# Mutating a helical minibinder against an NTF2 family protein

The starting design was a 94-residue helical minibinder, modelled on its target, a nuclear transport factor 2 (NTF2) family protein from Pseudonocardiaceae.

Target sequence: MQTSTEVAVEYLRRFASRDFAGALALTADDATYRSADGAEHGKEATAQLYGMLATLFTDLRVDVLGTTAEGARVAVEAVVEGSLTNGGHYRNSVHYLFVVDGGRITSTREYCDTKPAEAFFQAAQG

Starting binder: SMTPEELKLFKEIKSHLKKAVKRVKNPELREFLEEYVSIAEKIEKGEATPEEIKKFGGFFEVMKNSRWAYEALAALASGSASVEEVIEMFVSLI

Structure prediction before any mutation:
């Protein structure tokens, strides 16, 4: 049986290999997902978002820098990088908070540098 | 059945998707968006399968709840942004 930390890290490993269905298989049916813009989504919404993102990346890497766990809560400090289908490059420092219950992730919350996305949002409105 | 607000949003999303399909050059993303246009039209006709309804429902939930996702789609649809310009918003949702 995997520990809560092992489950959280395995989710990110599957995500990094673009095995999105496999990553979501580690989550409860009623799992919630918080994206960096503060929105919360269900599992099916997250699956569709991942499907869209699959069209944009040729390569994706998650470098786990450290983990801290207390009970069911697992904090993961990571760097997410990827090569894009247009030749561009993505890199961000991301903090994940997972809640794992009964060997399944019930909550994933993402916190990252939002300044690049906020700059786009302001420009798109202008 | 959808509320009036949800129906309005559904029509806006469908309109954005149809416009974005015409502007997006990335063939994998265009094909992805084309699938949602097809499903949206089937939903309006009462012809969508349960799986298609579930899939579109997930996409609709993203667009309803995520300002970044909705604005990125709208910018693609209007031509005010390219895929390259919106990609950081999309990837920040993961």
């Amino acid at each position: 049986m995997q520990t809560s930390t092992e489950v959280a890290v395995e989710y990110l490993r599957r995500f990094a290999s673009r095995d999105f269905a496999g990553a979501l298989a580690l989550t409860a049916d009623d799992a919630t997902y918080r994206s960096a813009d503060g929105a919360e989504h269900g599992k099916e919404a997250t699956a569709q978002l991942y499907g869209m993102l699959a069209t944009l990346f040729t390569d994706l890497r998650v470098d786990v820098l450290g983990t801290t766990a207390e009970g069911a809560r697992v904090a993961v400090e990571a760097v997410v990088e990827g090569s894009l289908t247009n030749g561009g490059h993505y890199r961000n420092s991301v903090h994940y908070l997972f809640v794992v219950d009964g060997g399944r992730i019930t909550s994933t919350r993402e916190y990252c540098d939002t300044k690049p996305a906020e700059a786009f949002f302001q420009a798109a409105q202008g | 059945s959808m509320t009036p607000e949800e129906l309005k949003l559904f029509k806006e999303i469908k309109s954005h998707l149809k416009k974005a399909v015409k502007r997006v050059k990335n063939p994998e993303l265009r094909e992805f968006l084309e699938e949602y246009v097809s499903i949206a039209e089937k939903i309006e006709k009462g012809e969508a399968t349960p799986e298609e309804i579930k899939k579109f429902g997930g996409f609709f939930e993203v667009m309803k709840n995520s300002r970044w996702a909705y604005e990125a789609l709208a910018a693609l649809a209007s031509g005010s942004a390219s895929v390259e310009e919106v990609i950081e918003m999309f990837v920040s949702l993961i």

Binder helices 2 and 3 lay along the target helix running from Glu44 to Leu56, while helix 4 faced target Ala117 and Phe121. Helix 5 and the binder's tail reached hydrophobic target residues including Phe15, Leu53 and Phe57. All structures and outcomes here were computed by structure prediction, without experimental confirmation.

## E88R/V91F

In binder helix 5, Glu88 rested on target Pro116, and Val91 on target Phe57 and Tyr90. For the E88R/V91F variant, predicted binding deteriorated. Arg88 only grazed target His89, while Phe91 added contacts with target Leu53 and Leu60. The ring may have crowded this pocket, or the charge reversal may have been costly.

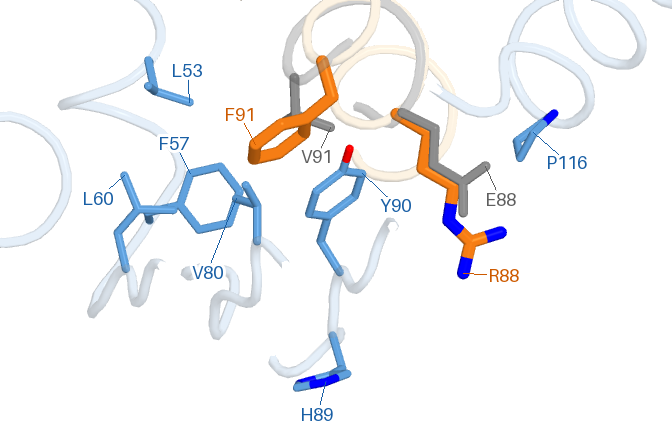
E88R/V91F near target Phe57, His89, Tyr90 and Pro116, with old side chains gray, new ones orange and target residues blue. Each close-up shows one of several predicted models, with close polar atoms joined by dashes; the description keeps to bonds found in a majority of the models.

## F32R/I87R

Binder Phe32, in helix 2, covered target Gly51, Met52 and Thr55; Ile87, in helix 5, met target Leu56 and Leu84. Modelled binding after F32R/I87R remained comparable, and the starting design stayed the current lead. The binder shifted, with Arg32 still on target Gly51 and Met52 and Arg87 now against target Thr114, Lys115 and Glu118. New contacts near the target's C-terminus may have offset those lost by helix 4.

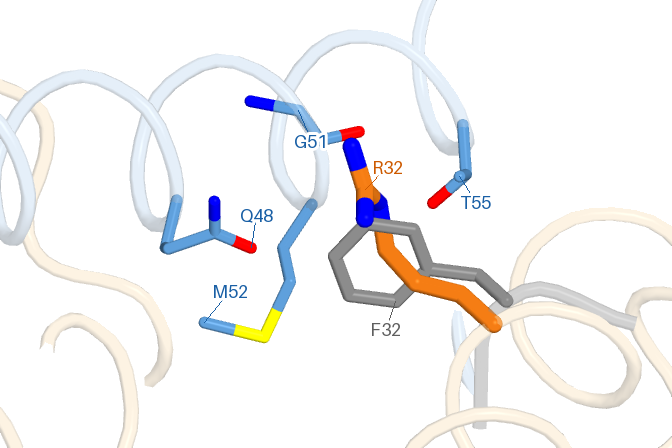
F32R beside target Gly51, Met52 and Thr55.

## E84T/E88P

Binder Glu84 and Glu88 touched target Asn86 and Pro116, respectively. On this prediction, E84T/E88P made binding no different, and it was set aside. Thr84 hydrogen-bonded to target Asn86 and Pro88 kept the proline contact, suggesting that neither acidic group was essential.

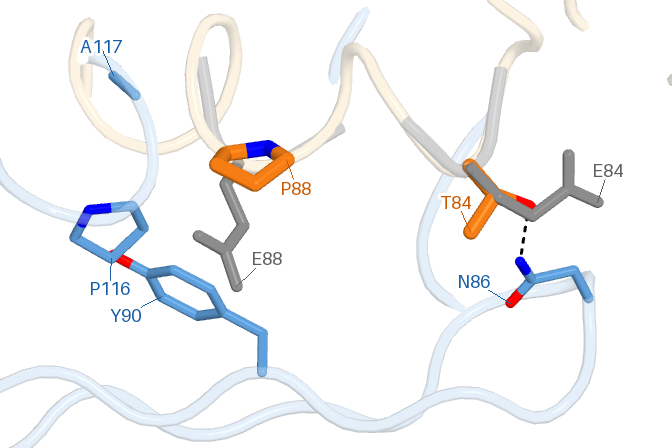
E84T/E88P near target Asn86 and Pro116.

## L29F

Binder Leu29, in helix 2, only brushed target Met52, Thr55 and Leu56. For predicted binding, L29F was beneficial, and this design became the current lead. Phe29 settled against target Met52 and Leu56, probably because the larger ring filled hydrophobic space that leucine barely reached. Several hydrogen bonds elsewhere also rearranged.

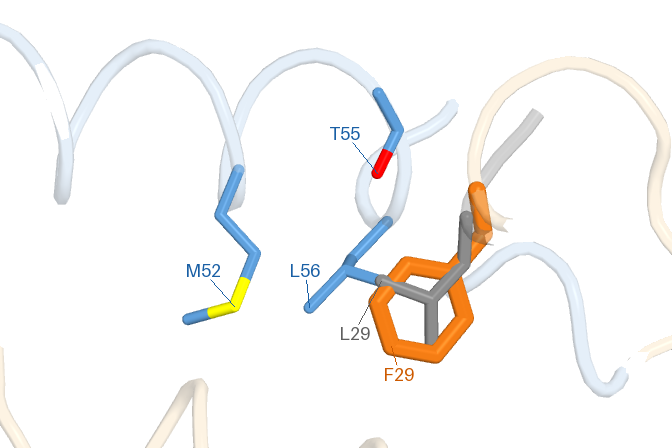
L29F beside target Met52, Thr55 and Leu56.

## F29N/E61Y

Binder Phe29 lay on target Met52 and Leu56, while Glu61, in helix 3, hydrogen-bonded to the target's Gly42 backbone and touched Ala45. Introduced into the current lead, F29N/E61Y produced a large loss in predicted binding. The binder could not be placed reliably. Removing a hydrophobic ring and a hydrogen-bonding carboxylate could each have contributed.

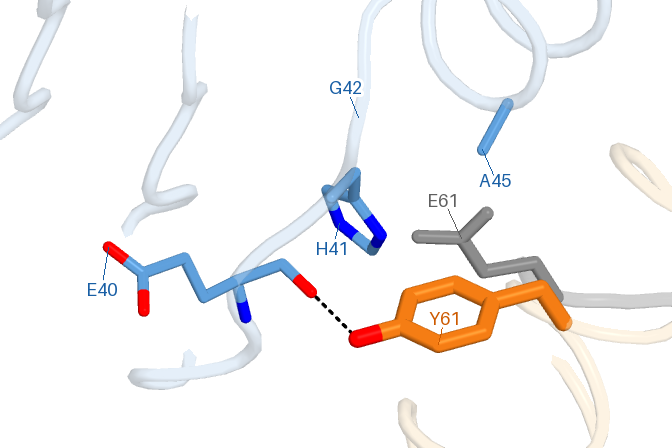
E61Y near target His41, Gly42 and Ala45.

## E28L

Binder Glu28, in helix 2, leaned on target Thr55. For the E28L variant, predicted binding persisted essentially unchanged, so glutamate stayed. Leucine made the same contact, which apparently did not depend on charge.

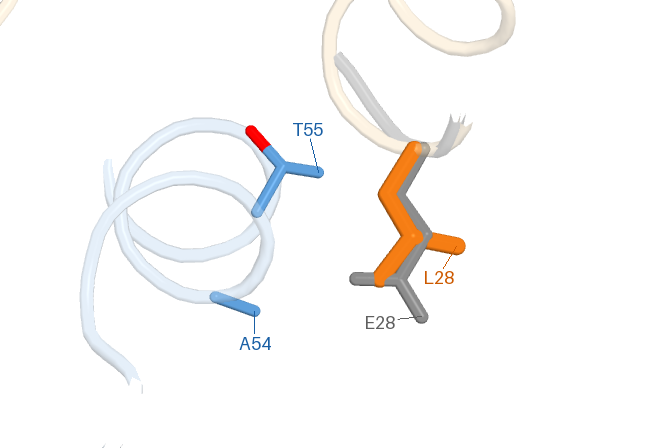
E28L beside target Ala54 and Thr55.

## E85D

Binder Glu85, in helix 5, touched target Phe120. Computed binding after E85D remained comparable, and the mutation was not kept. The shorter aspartate still reached the ring, so the extra methylene seemed dispensable.

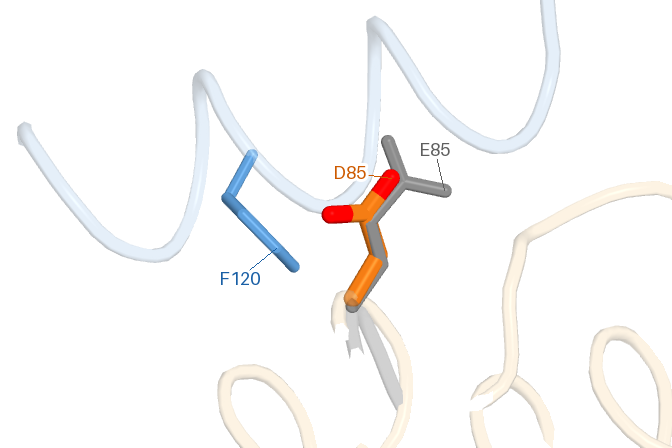
E85D beside target Phe120.

## Y36Q/I39M

In binder helix 2, Tyr36 hydrogen-bonded to target Gln48, while Ile39 had no consistent contact with the target. On this prediction, Y36Q/I39M made binding stronger, and both mutations joined L29F in the current lead. Gln36 preserved the hydrogen bond, Met39 likewise made no lasting contact, and binder Phe59 came to rest on target Gln48. Local repacking may have helped, but neither mutation could be credited alone.

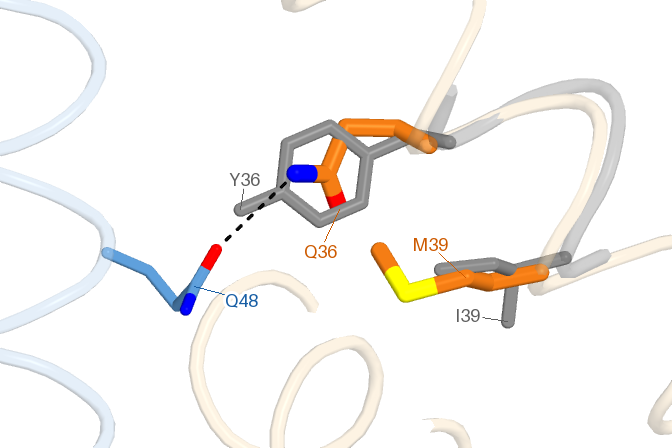
Y36Q/I39M near target Gln48.

## E61P/V62P

Binder Glu61 held the target's Gly42 backbone, and both it and Val62 touched target Ala45. For predicted binding, E61P/V62P was severely detrimental, and no dependable arrangement of the complex emerged. Proline lacks the amide hydrogen needed within a helix, so two in succession probably distorted helix 3, besides removing the glutamate's hydrogen bond.

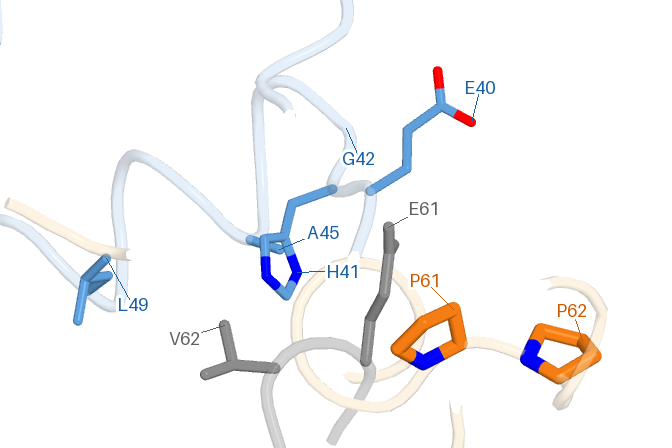
E61P/V62P near target Gly42, Ala45 and Leu49.

## F29N/V62M

Binder Phe29 covered target Met52 and Leu56, and Val62 sat on target Ala45. Introduced into the current lead, F29N/V62M produced a steep loss in modelled binding. Asn29 traded the hydrophobic contacts for a hydrogen bond to target Thr55, Met62 extended to target Leu49, and binder Gln36 and Phe59 left target Gln48. Both designs containing F29N fared very poorly, pointing to the missing ring, although that mutation was never tested alone.

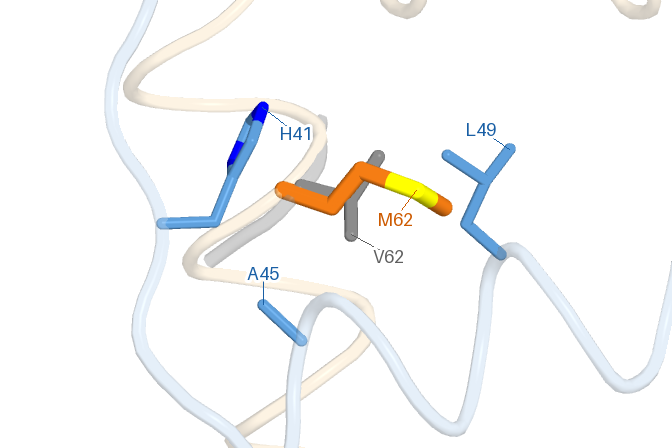
V62M beside target His41, Ala45 and Leu49.

## M39L/I87E

Binder Met39 had no stable target partner, whereas Ile87 contacted target Leu56, Leu84 and Asn86. For the M39L/I87E variant, predicted binding held roughly level, and the current lead stood. Leu39 also stayed out of the interface; Glu87 kept target Leu56 and hydrogen-bonded to Asn86. As with arginine earlier, position 87 seemed able to exchange hydrophobic contacts for others.

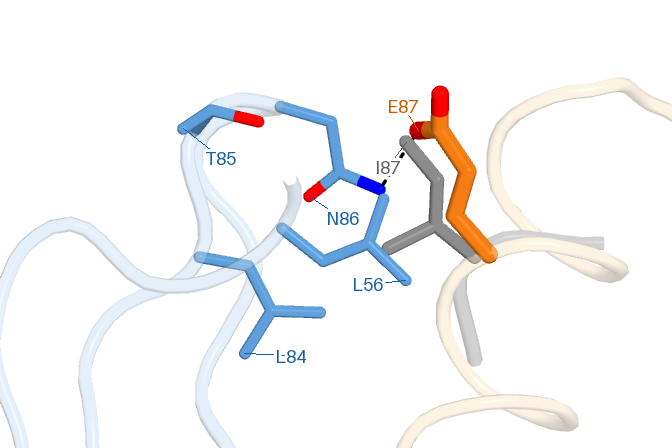
I87E beside target Leu56, Leu84 and Asn86.

## E71S

Binder Glu71, in helix 4, touched target Phe121 and hydrogen-bonded to Gln125. Predicted binding after E71S remained similar, so glutamate was retained. Serine kept only the ring contact, implying that this hydrogen bond contributed little.

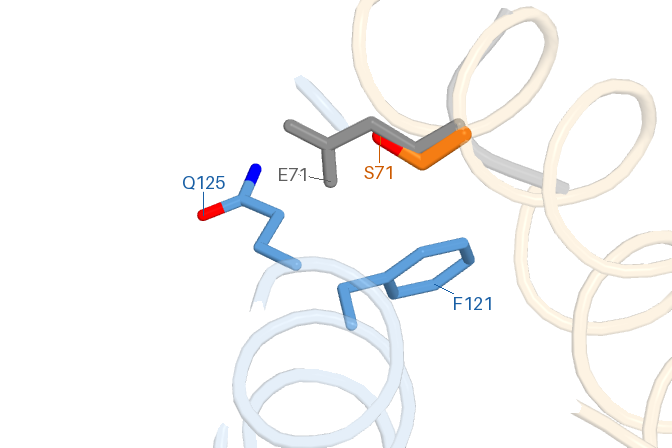
E71S beside target Phe121 and Gln125.

## G58H

Binder Gly58, in helix 3, made only glancing contact with target Glu44, Ala45 and Gln48. On this prediction, G58H made binding weaker. His58 hydrogen-bonded to target Glu44 and pressed against it and Ala45, but binder Lys54 lost target Glu44, and binder Gln36 and Phe59 lost target Gln48. The added bulk probably disturbed a close approach that glycine allowed.

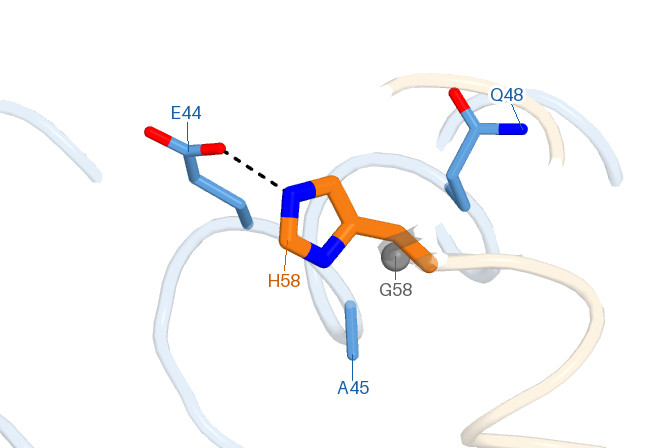
G58H beside target Glu44, Ala45 and Gln48.

## R67P/E71R

In binder helix 4, Arg67 skimmed target Asp37 and Gln125, while Glu71 engaged target Phe121 and Gln125. For predicted binding, R67P/E71R was neutral, and it was not adopted. Pro67 still grazed target Asp37, and Arg71 lay against target Gln125. Proline was probably tolerated because it fell at the start of the helix, where its amide hydrogen is not needed.

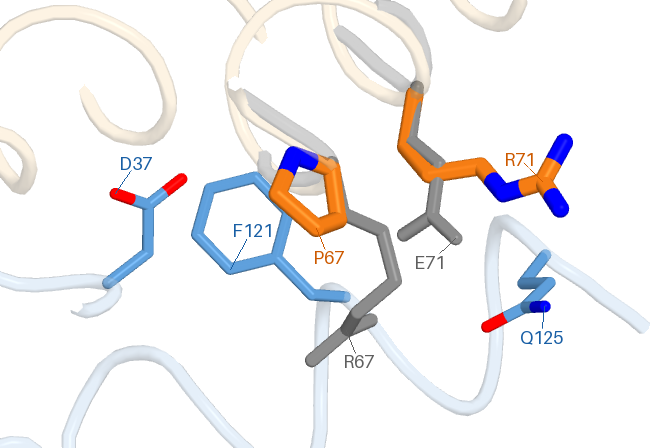
R67P/E71R near target Asp37, Phe121 and Gln125.

## K54R

Binder Lys54, in helix 3, lay against target Glu44. Introduced into the current lead, K54R produced no clear change in computed binding, so lysine stayed. Arginine added a salt bridge to that glutamate, but such pairs often gain little because water competes for both charges.

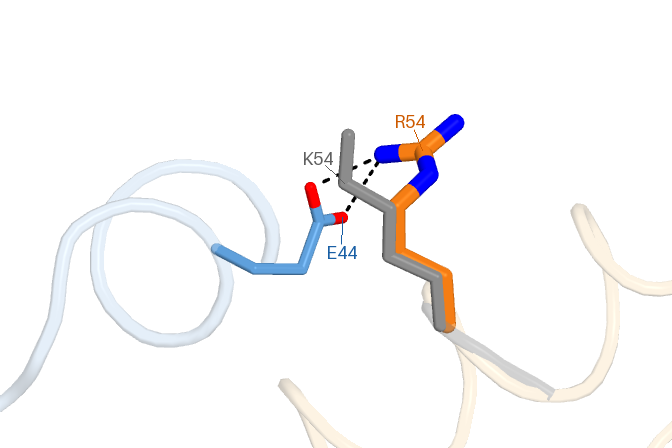
K54R beside target Glu44.

## K55Y/W68K

Binder Lys55, in helix 3, scarcely reached target Glu44 and Gln48. Trp68, in helix 4, spanned target Ala36, Asp37, Thr114, Ala117 and Phe121. For the K55Y/W68K variant, predicted binding deteriorated. Tyr55 met target Gln48 and formed a backbone hydrogen bond to it, but Lys68 reached only target Asp37 and Phe121. Losing the broad indole ring was the likelier cause, though the pair was not separated.

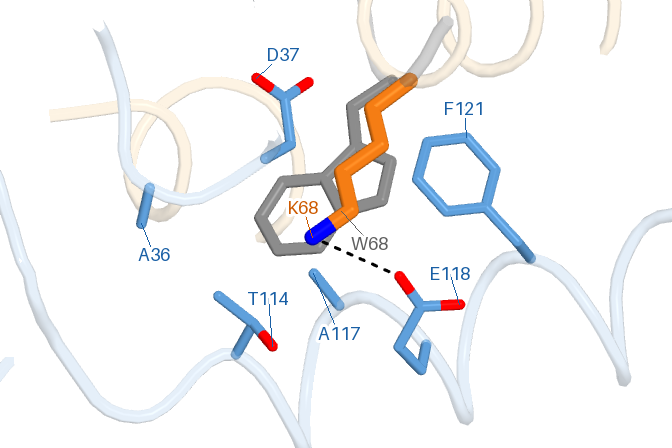
W68K among target Ala36, Asp37, Thr114, Ala117 and Phe121.

## The final design

The best design overall carried L29F/Y36Q/I39M. Its interface was modelled with confidence, and its predicted binding was far better than the starting design's.

Final binder: SMTPEELKLFKEIKSHLKKAVKRVKNPEFREFLEEQVSMAEKIEKGEATPEEIKKFGGFFEVMKNSRWAYEALAALASGSASVEEVIEMFVSLI

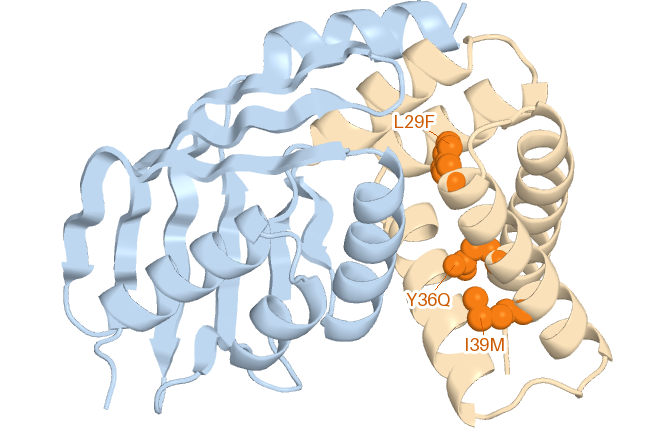
The final complex, with the target pale blue, the binder pale orange and the mutated side chains as orange spheres.

## What this target wants from a binder

The predictions favored hydrophobic cover for target Met52 and Leu56, with the clearest evidence for phenylalanine at binder position 29. They also favored glutamine at 36, hydrogen-bonding to target Gln48, together with methionine at 39. Less directly, they supported a broad aromatic such as binder Trp68 between target Asp37 and Phe121, and a compact hydrophobe such as binder Val91 against target Phe57 and Tyr90. Binder Met89, Phe90 and Ile94 completed the hydrophobic interface but were never varied.

Along helix 3, the models preferred tiny Gly58 and an intact helix presenting Glu61 to the target's Gly42 backbone. Binder positions 28, 32, 54, 67, 71, 84, 85 and 87 accepted substitutions without predicted gain, some only in pairs.

The predictions argued against a small polar residue at 29, bulk at 58, prolines within helix 3 and, more tentatively, replacing Trp68 with lysine. An added hydrogen bond or salt bridge did not by itself mean better predicted binding, particularly when existing contacts were displaced.